Designing a nanobody against Salmonella YigZ

The target is YigZ, an IMPACT family protein from Salmonella enterica, and the sequence used here may cover just one of its domains. The binder is a nanobody, a single antibody domain. Every structure and every verdict on binding below comes from computed prediction, with nothing measured.

Target sequence: MNQALRQLATQRKTPLTEYTLQCEYGQLAGIEALLGQFAGKIVSSDYQASVRLRVALPFAHVNVFSTKLADFSRGSLQLLAIEE

Starting nanobody: QVQLQESGGGLVQAGGSLRLSCAASERAERVLSMGWFRQGPGKEREFAAAINWAGGSTYYADSVKGRFTISRDNDKNTVYLQMNSLKPDDTAVYYCAASRYFLTRGYYDESKYDYWGQGTQVTVSS

Co-folded model of the target and the binder:
């Protein structure tokens, strides 16, 4: 098996990092759109009085995504570390 | 709980340098931002510097810009504050703090930080 092909295969998948995000129902579409721009996704949702999301995106994109998330929400949306 | 341990404080002459370290204990993956605050004699505690874990964005109080550099070592779960060109006004207890939020705003706000060290004394003599 060619060593160069193995290296290319192992480099093709970027691992995602996960975070918690608390938001309002009206913000869901915007958050999903932003996640899509940064190769991220919503992993799970917990629908209560407001929405608690588990989101995933590549580590390299977290800073820029977080900045745009704050701009989108006028500072009210900030990523939070996963609680275990 | 995340525990923070500062080290590297001490006595130094004006114009000198010190490097502070802050080691985070187990579960450091629960921390997305870290910072340094300081409290001088008879003063309120104030923000000095902060860094985000992803991307490495750094923030500084105006009073330390150009003289202090915050950095991190992911392999050791450790944050550093390199302090150059120290002045007597830099005399303070320096506290390491950590937040579960990825702070792009409000990094200067103590209420955003969930975990705090015990502090390390820095004294700058004339």

The site on the target comprises a helical stretch from F59 to D71, the loop residues that follow from R74 to E84, and Y19 on a strand. Numbering runs sequentially along each chain and follows no antibody scheme.

In the starting model, the nanobody's CDR1 loop sets L32 against the target's Y19, L80 and A81, while R27 and R30 form salt bridges with target E84. From CDR2, A54 and S57 meet the helix. CDR3 lays R100, Y101, F102, T104 and R105 across the helix and the loop after it. Each round mutates the current lead, initially this starting design, and is judged against it.

In round 1, is the K112T variant predicted to enhance binding to the target? Yes, it is. The binder's K112, in CDR3, only grazes target Q78, and threonine makes no lasting contact at all. Elsewhere, binder F102 gains a hydrogen bond to the backbone of target Q78, and binder T104 comes to rest on target A70. The benefit may therefore be indirect, with the shorter side chain letting CDR3 settle differently. K112T is carried forward.

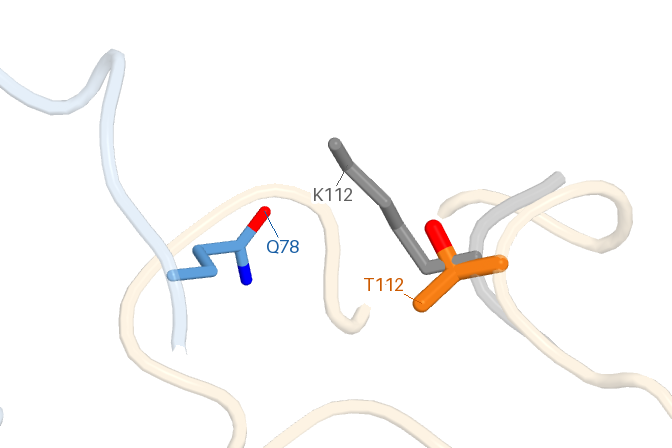
The binder's K112T mutation near target Q78, with the old side chain in gray, the new one in orange and target residues in blue. Dashes in these pictures mark polar contacts in a single prediction; the text counts only contacts that most of the models share.

In round 2, is F102Q an improvement over the current lead? Yes, the prediction improves. The binder's F102, in CDR3, lies against target V62, N63 and S66, and its backbone hydrogen-bonds to that of target L79. Glutamine keeps the backbone pairing and the packing on V62 and S66. It gives up the bond to Q78 but forms one with N63, and binder R105 gains packing against target R74. An amide plausibly suits this partly polar stretch of helix better than an aromatic ring. F102Q joins K112T in the lead.

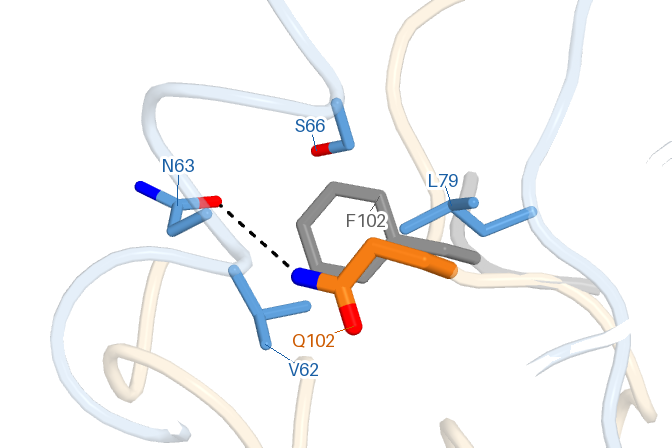
The binder's F102Q mutation beside target V62, N63, S66 and L79.

In round 3, is the pair T104L and R105K neutral for binding? No, it is predicted to be severely detrimental, and the variant cannot be placed on the target with confidence. In the lead's CDR3, T104 sits against target S66 and A70, while R105 forms a salt bridge with target D71 and lies along R74 and G75. Leucine may be too bulky so near the helix, and lysine keeps the charge but lacks arginine's broad, flat tip. Either mutation could be responsible, and neither is kept.

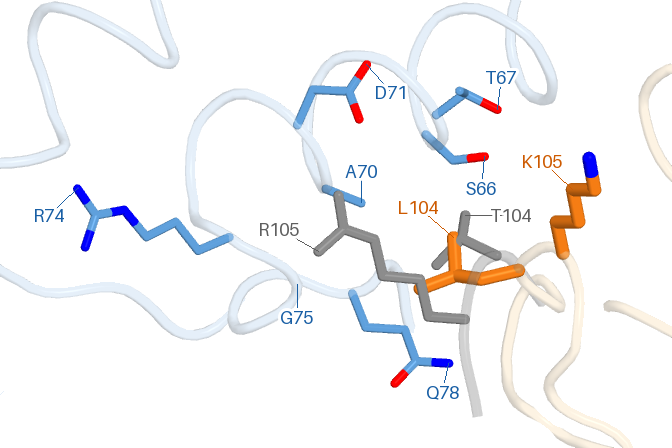
The binder's T104L and R105K mutations with target S66, T67, A70, D71, R74, G75 and Q78.

In round 4, does combining Q102F with R105G enhance binding? No, predicted binding falls sharply, and no reliable complex emerges. Returning the binder's position 102 to phenylalanine removes the amide that bonds to target N63, but that ring was already accommodated after round 1. This variant differs from that earlier design only by R105G, which points to the glycine as the main problem. With no side chain, it can neither pair with target D71 nor cover R74 and G75. The lead is unchanged.

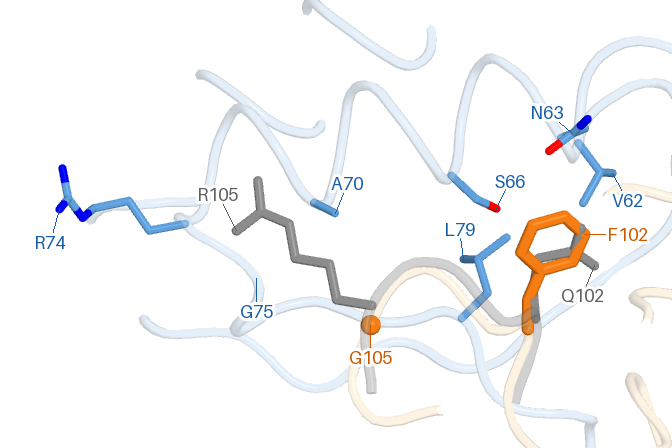
The binder's Q102F and R105G mutations with target V62, N63, S66, A70, R74, G75 and L79.

In round 5, does Y101W improve on the current lead? No, it is a predicted step backward. The binder's Y101, in CDR3, rests on target Q78 and L80. Tryptophan keeps these contacts and reaches L79 as well, but binder R105 loses its packing on target R74. The larger ring may nudge the rest of the loop, so that touching more of the target locally costs fit elsewhere. Tyrosine stays.

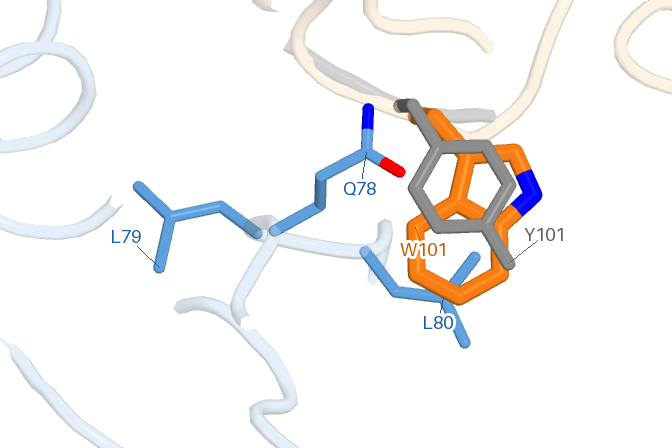
The binder's Y101W mutation beside target Q78, L79 and L80.

In round 6, is R100Y a neutral change? No, it is computed to be highly detrimental, leaving no trustworthy binding pose. In the lead, the backbone of this CDR3 residue hydrogen-bonds to the backbone of target A81. Tyrosine could in principle do the same, so that contact alone does not explain the loss. The starting model also pairs R100 with target E83, which suggests that a flexible, positive side chain suits this acidic end of the site. R100 is retained.

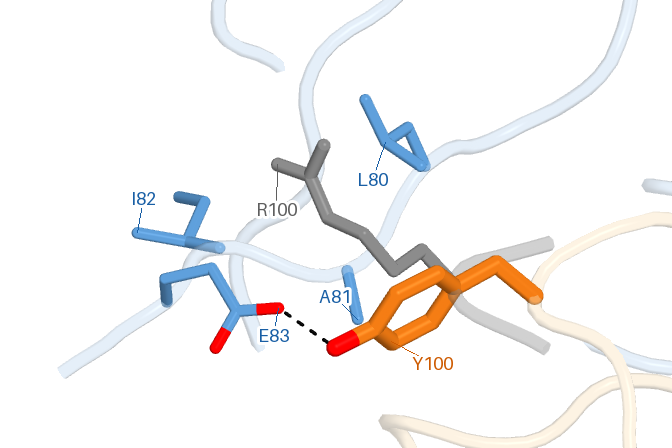
The binder's R100Y mutation with target L80, A81, I82 and E83.

In round 7, does R27L enhance binding? No, predicted binding is essentially unaltered. Although this CDR1 arginine forms a salt bridge with target E84 in the starting model, it only brushes that residue in the current lead, and leucine has no steady partner on the target. The position appears peripheral, with little to lose or gain. The mutation is not adopted.

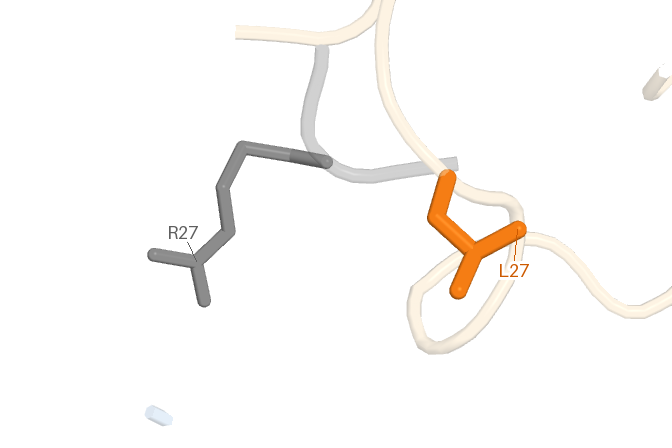
The binder's R27L mutation, with the old binder laid onto the new pose and no target residue near enough to draw.

In round 8, is the variant with A54Y and R105D an improvement over the current lead? No, it is a large step backward in the prediction, with no dependable model of the complex. The binder's A54, in CDR2, fits against target F59 and V62, where tyrosine would need much more room. Aspartate at 105 replaces a salt bridge with a negative charge that would face target D71. Both are plausible liabilities, and this round cannot separate them. Both are dropped.

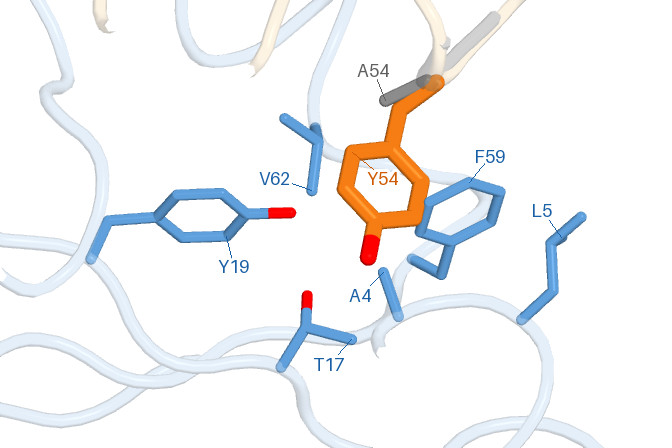
The binder's A54Y and R105D mutations, with the variant laid onto the earlier design's pose and target residues including Y19, F59 and V62.

In round 9, is A54I neutral as far as binding goes? No, it is predicted to do great harm, and the binder's placement becomes uncertain. Isoleucine might seem a good match for the hydrophobic F59 and V62 of the target, but alanine already reaches them with just a methyl group. The likely explanation is a tight space with no room for a branched side chain, which would count against the tyrosine of round 8 too. A54 remains.

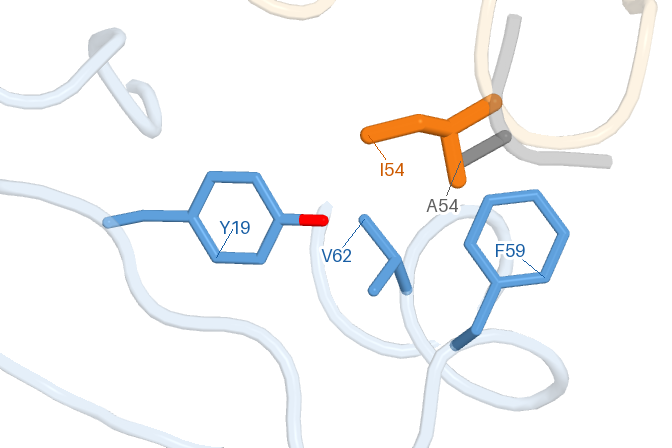
The binder's A54I mutation beside target Y19, F59 and V62.

In round 10, does L32S enhance binding? No, it greatly reduces predicted binding, and no convincing pose is found. The binder's L32, in CDR1, nestles against target Y19, L80 and A81, a largely hydrophobic patch joining the strand to the loop. Serine is short and polar, so it probably leaves that patch uncovered. The lead keeps its leucine.

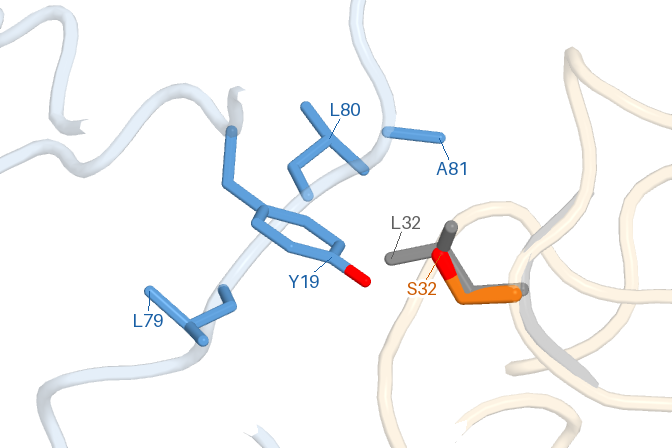
The binder's L32S mutation with target Y19, L79, L80 and A81.

In round 11, is S57G an improvement over the current lead? No, the prediction is worse. The binder's S57, in CDR2, hydrogen-bonds to target N63, whereas glycine makes only glancing contact with it. Losing the hydroxyl is the simplest explanation, though glycine may also loosen the loop. Serine stays.

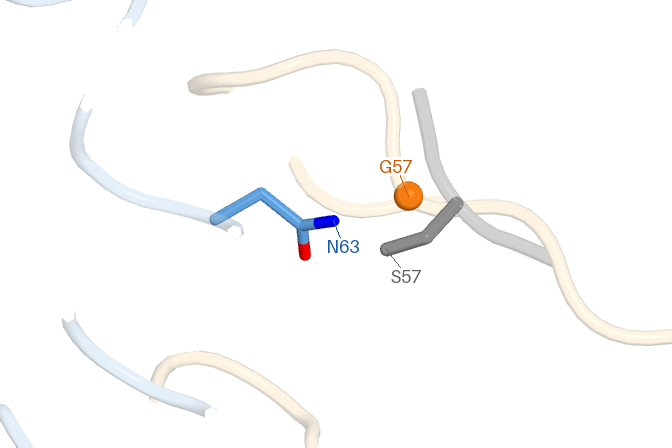
The binder's S57G mutation beside target N63.

In round 12, is L32G a neutral change? No, it is expected to be very damaging, and the complex can no longer be modelled with confidence. Glycine removes the whole side chain that covers target Y19, L80 and A81. Since it adds no polar group, the result suggests that missing hydrophobic bulk is enough to explain the serine result as well. The mutation is discarded.

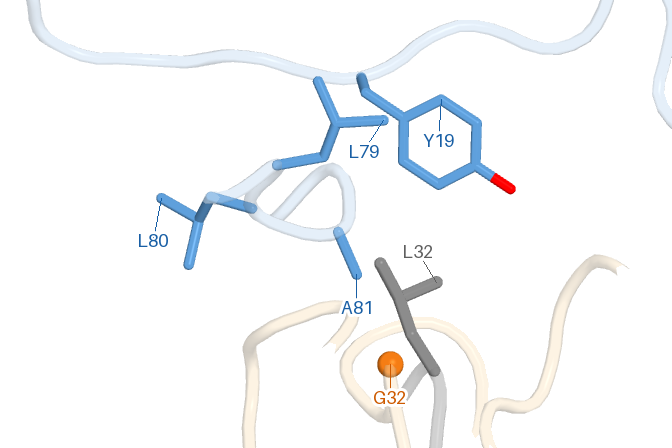
The binder's L32G mutation with target Y19, L79, L80 and A81.

In round 13, does L32I enhance binding? No, it reduces predicted binding, though less drastically than serine or glycine. Isoleucine still meets target Y19 and A81 but misses L80. Over in CDR3, binder T104 loses target A70 and binder R105 loses target G75. Isoleucine matches leucine in size but branches closer to the backbone, so shape seems to matter here along with hydrophobicity. L32 is kept.

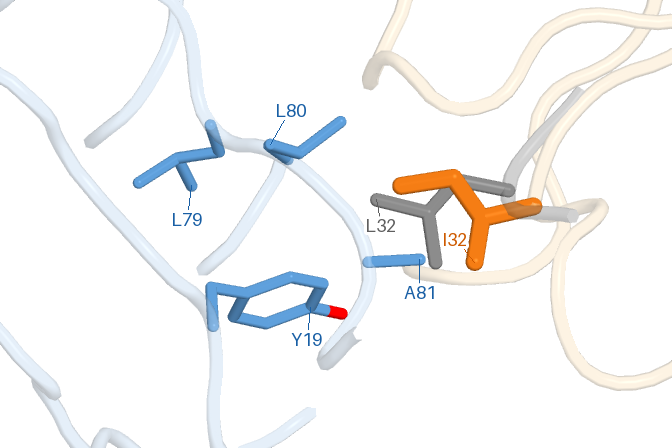
The binder's L32I mutation with target Y19, L79, L80 and A81.

In round 14, does Y101L improve on the current lead? No, it is a computed step backward. Leucine rests on target Q78 and L80 just as tyrosine does, but binder R105 no longer packs against target R74 and G75. As with tryptophan, the cost seems to arise further along CDR3. The lead stays as it is.

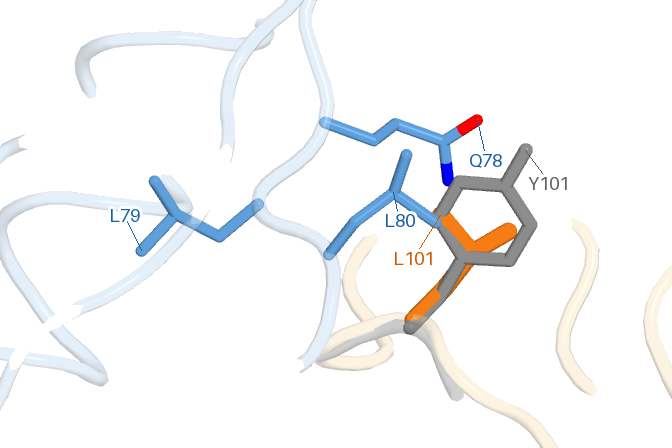
The binder's Y101L mutation beside target Q78, L79 and L80.

In round 15, is Y101L together with T112K neutral for binding? No, the pair is predicted to be beneficial. The binder's L101 again lies on target Q78 and L80. Where T112 had no steady contact, the restored lysine now hydrogen-bonds to Q78. This variant differs from that of round 14 only by the lysine, so T112K is what helps in this setting, even though removing it helped in round 1. Perhaps with L101 and Q102 in place of aromatic rings, the lysine can approach Q78 more closely. Both mutations enter the lead.

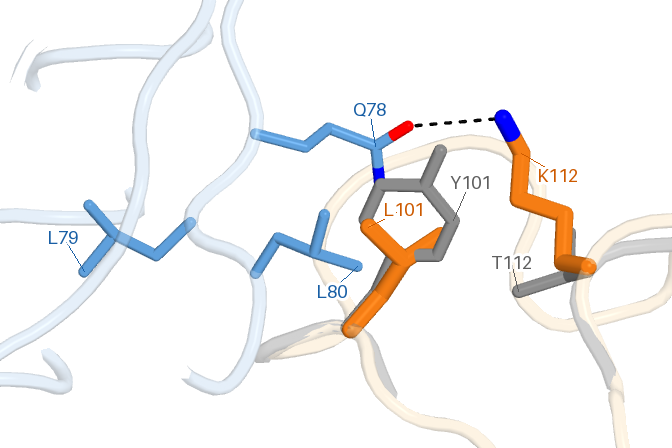
The binder's Y101L and T112K mutations with target Q78, L79 and L80.

In round 16, does S57W enhance binding? No, predicted binding is reduced. Tryptophan trades the serine's hydrogen bond to target N63 for packing on N63 and V64, and the binder's N52, A54 and Q102 pick up hydrogen bonds to N63. However, binder Q102 loses target S66, binder T104 loses A70, and binder R105 loses a hydrogen bond to the backbone of R74. The bulky ring may shift the nanobody, favoring CDR2 at the expense of CDR3. S57 is retained.

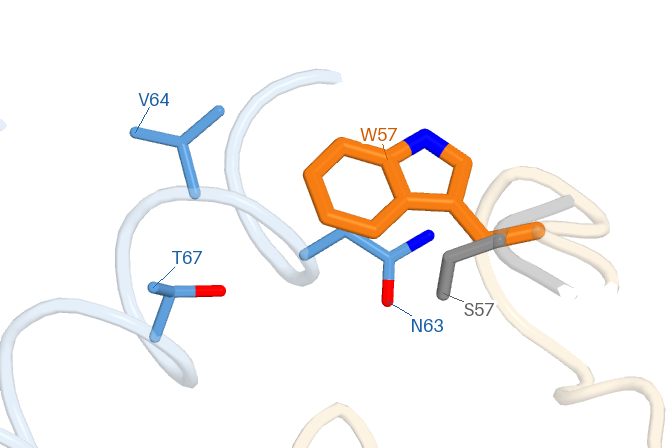
The binder's S57W mutation beside target N63, V64 and T67.

The best design overall is the one from round 15. It differs from the start by Y101L and F102Q, with position 112 back at lysine. Its modelled interface is confident, and its predicted binding is far better than that of the starting nanobody.

Final nanobody: QVQLQESGGGLVQAGGSLRLSCAASERAERVLSMGWFRQGPGKEREFAAAINWAGGSTYYADSVKGRFTISRDNDKNTVYLQMNSLKPDDTAVYYCAASRLQLTRGYYDESKYDYWGQGTQVTVSS

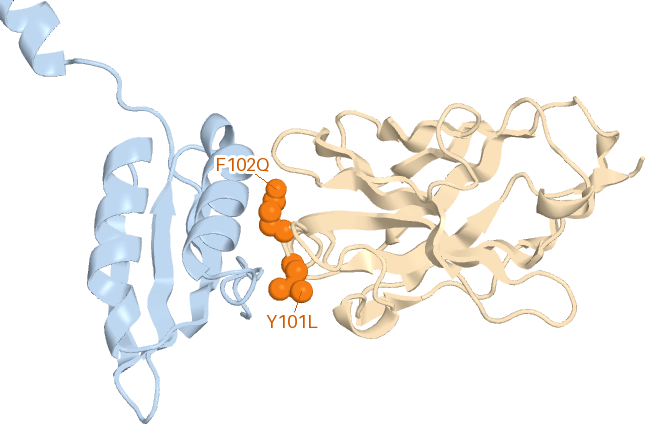
The whole final complex, with the target in pale blue, the binder in pale orange and the side chains that differ from the start as orange spheres.

For this target, the predictions favor a close hydrophobic fit: leucine at binder position 32 on target Y19, L80 and A81, and a small alanine at 54 against target F59 and V62. They favor serine at 57 for bonding to target N63, and glutamine over phenylalanine at 102, lying on target V62 and S66 with its backbone paired to L79. The glutamine's own bond to N63 is absent from the final model, so it may be dispensable.

The predictions also favor arginine at binder position 100, where the final model shows a salt bridge to target E83 and backbone pairing with A81, and at 105, which engages target D71, R74 and G75. T104 fits against target S66 and A70, though it is never varied alone. Leucine at 101 is favored when lysine at 112 is there to bond with target Q78, while position 27 seems to matter little.

What the predictions disfavor is shrinking or reshaping L32, enlarging A54, putting glycine or tryptophan at 57, placing tyrosine at 100 or tryptophan at 101, and giving up R105. They also caution against adding bulk for new contacts when it loosens the hold of CDR3 on the target's helix and loop.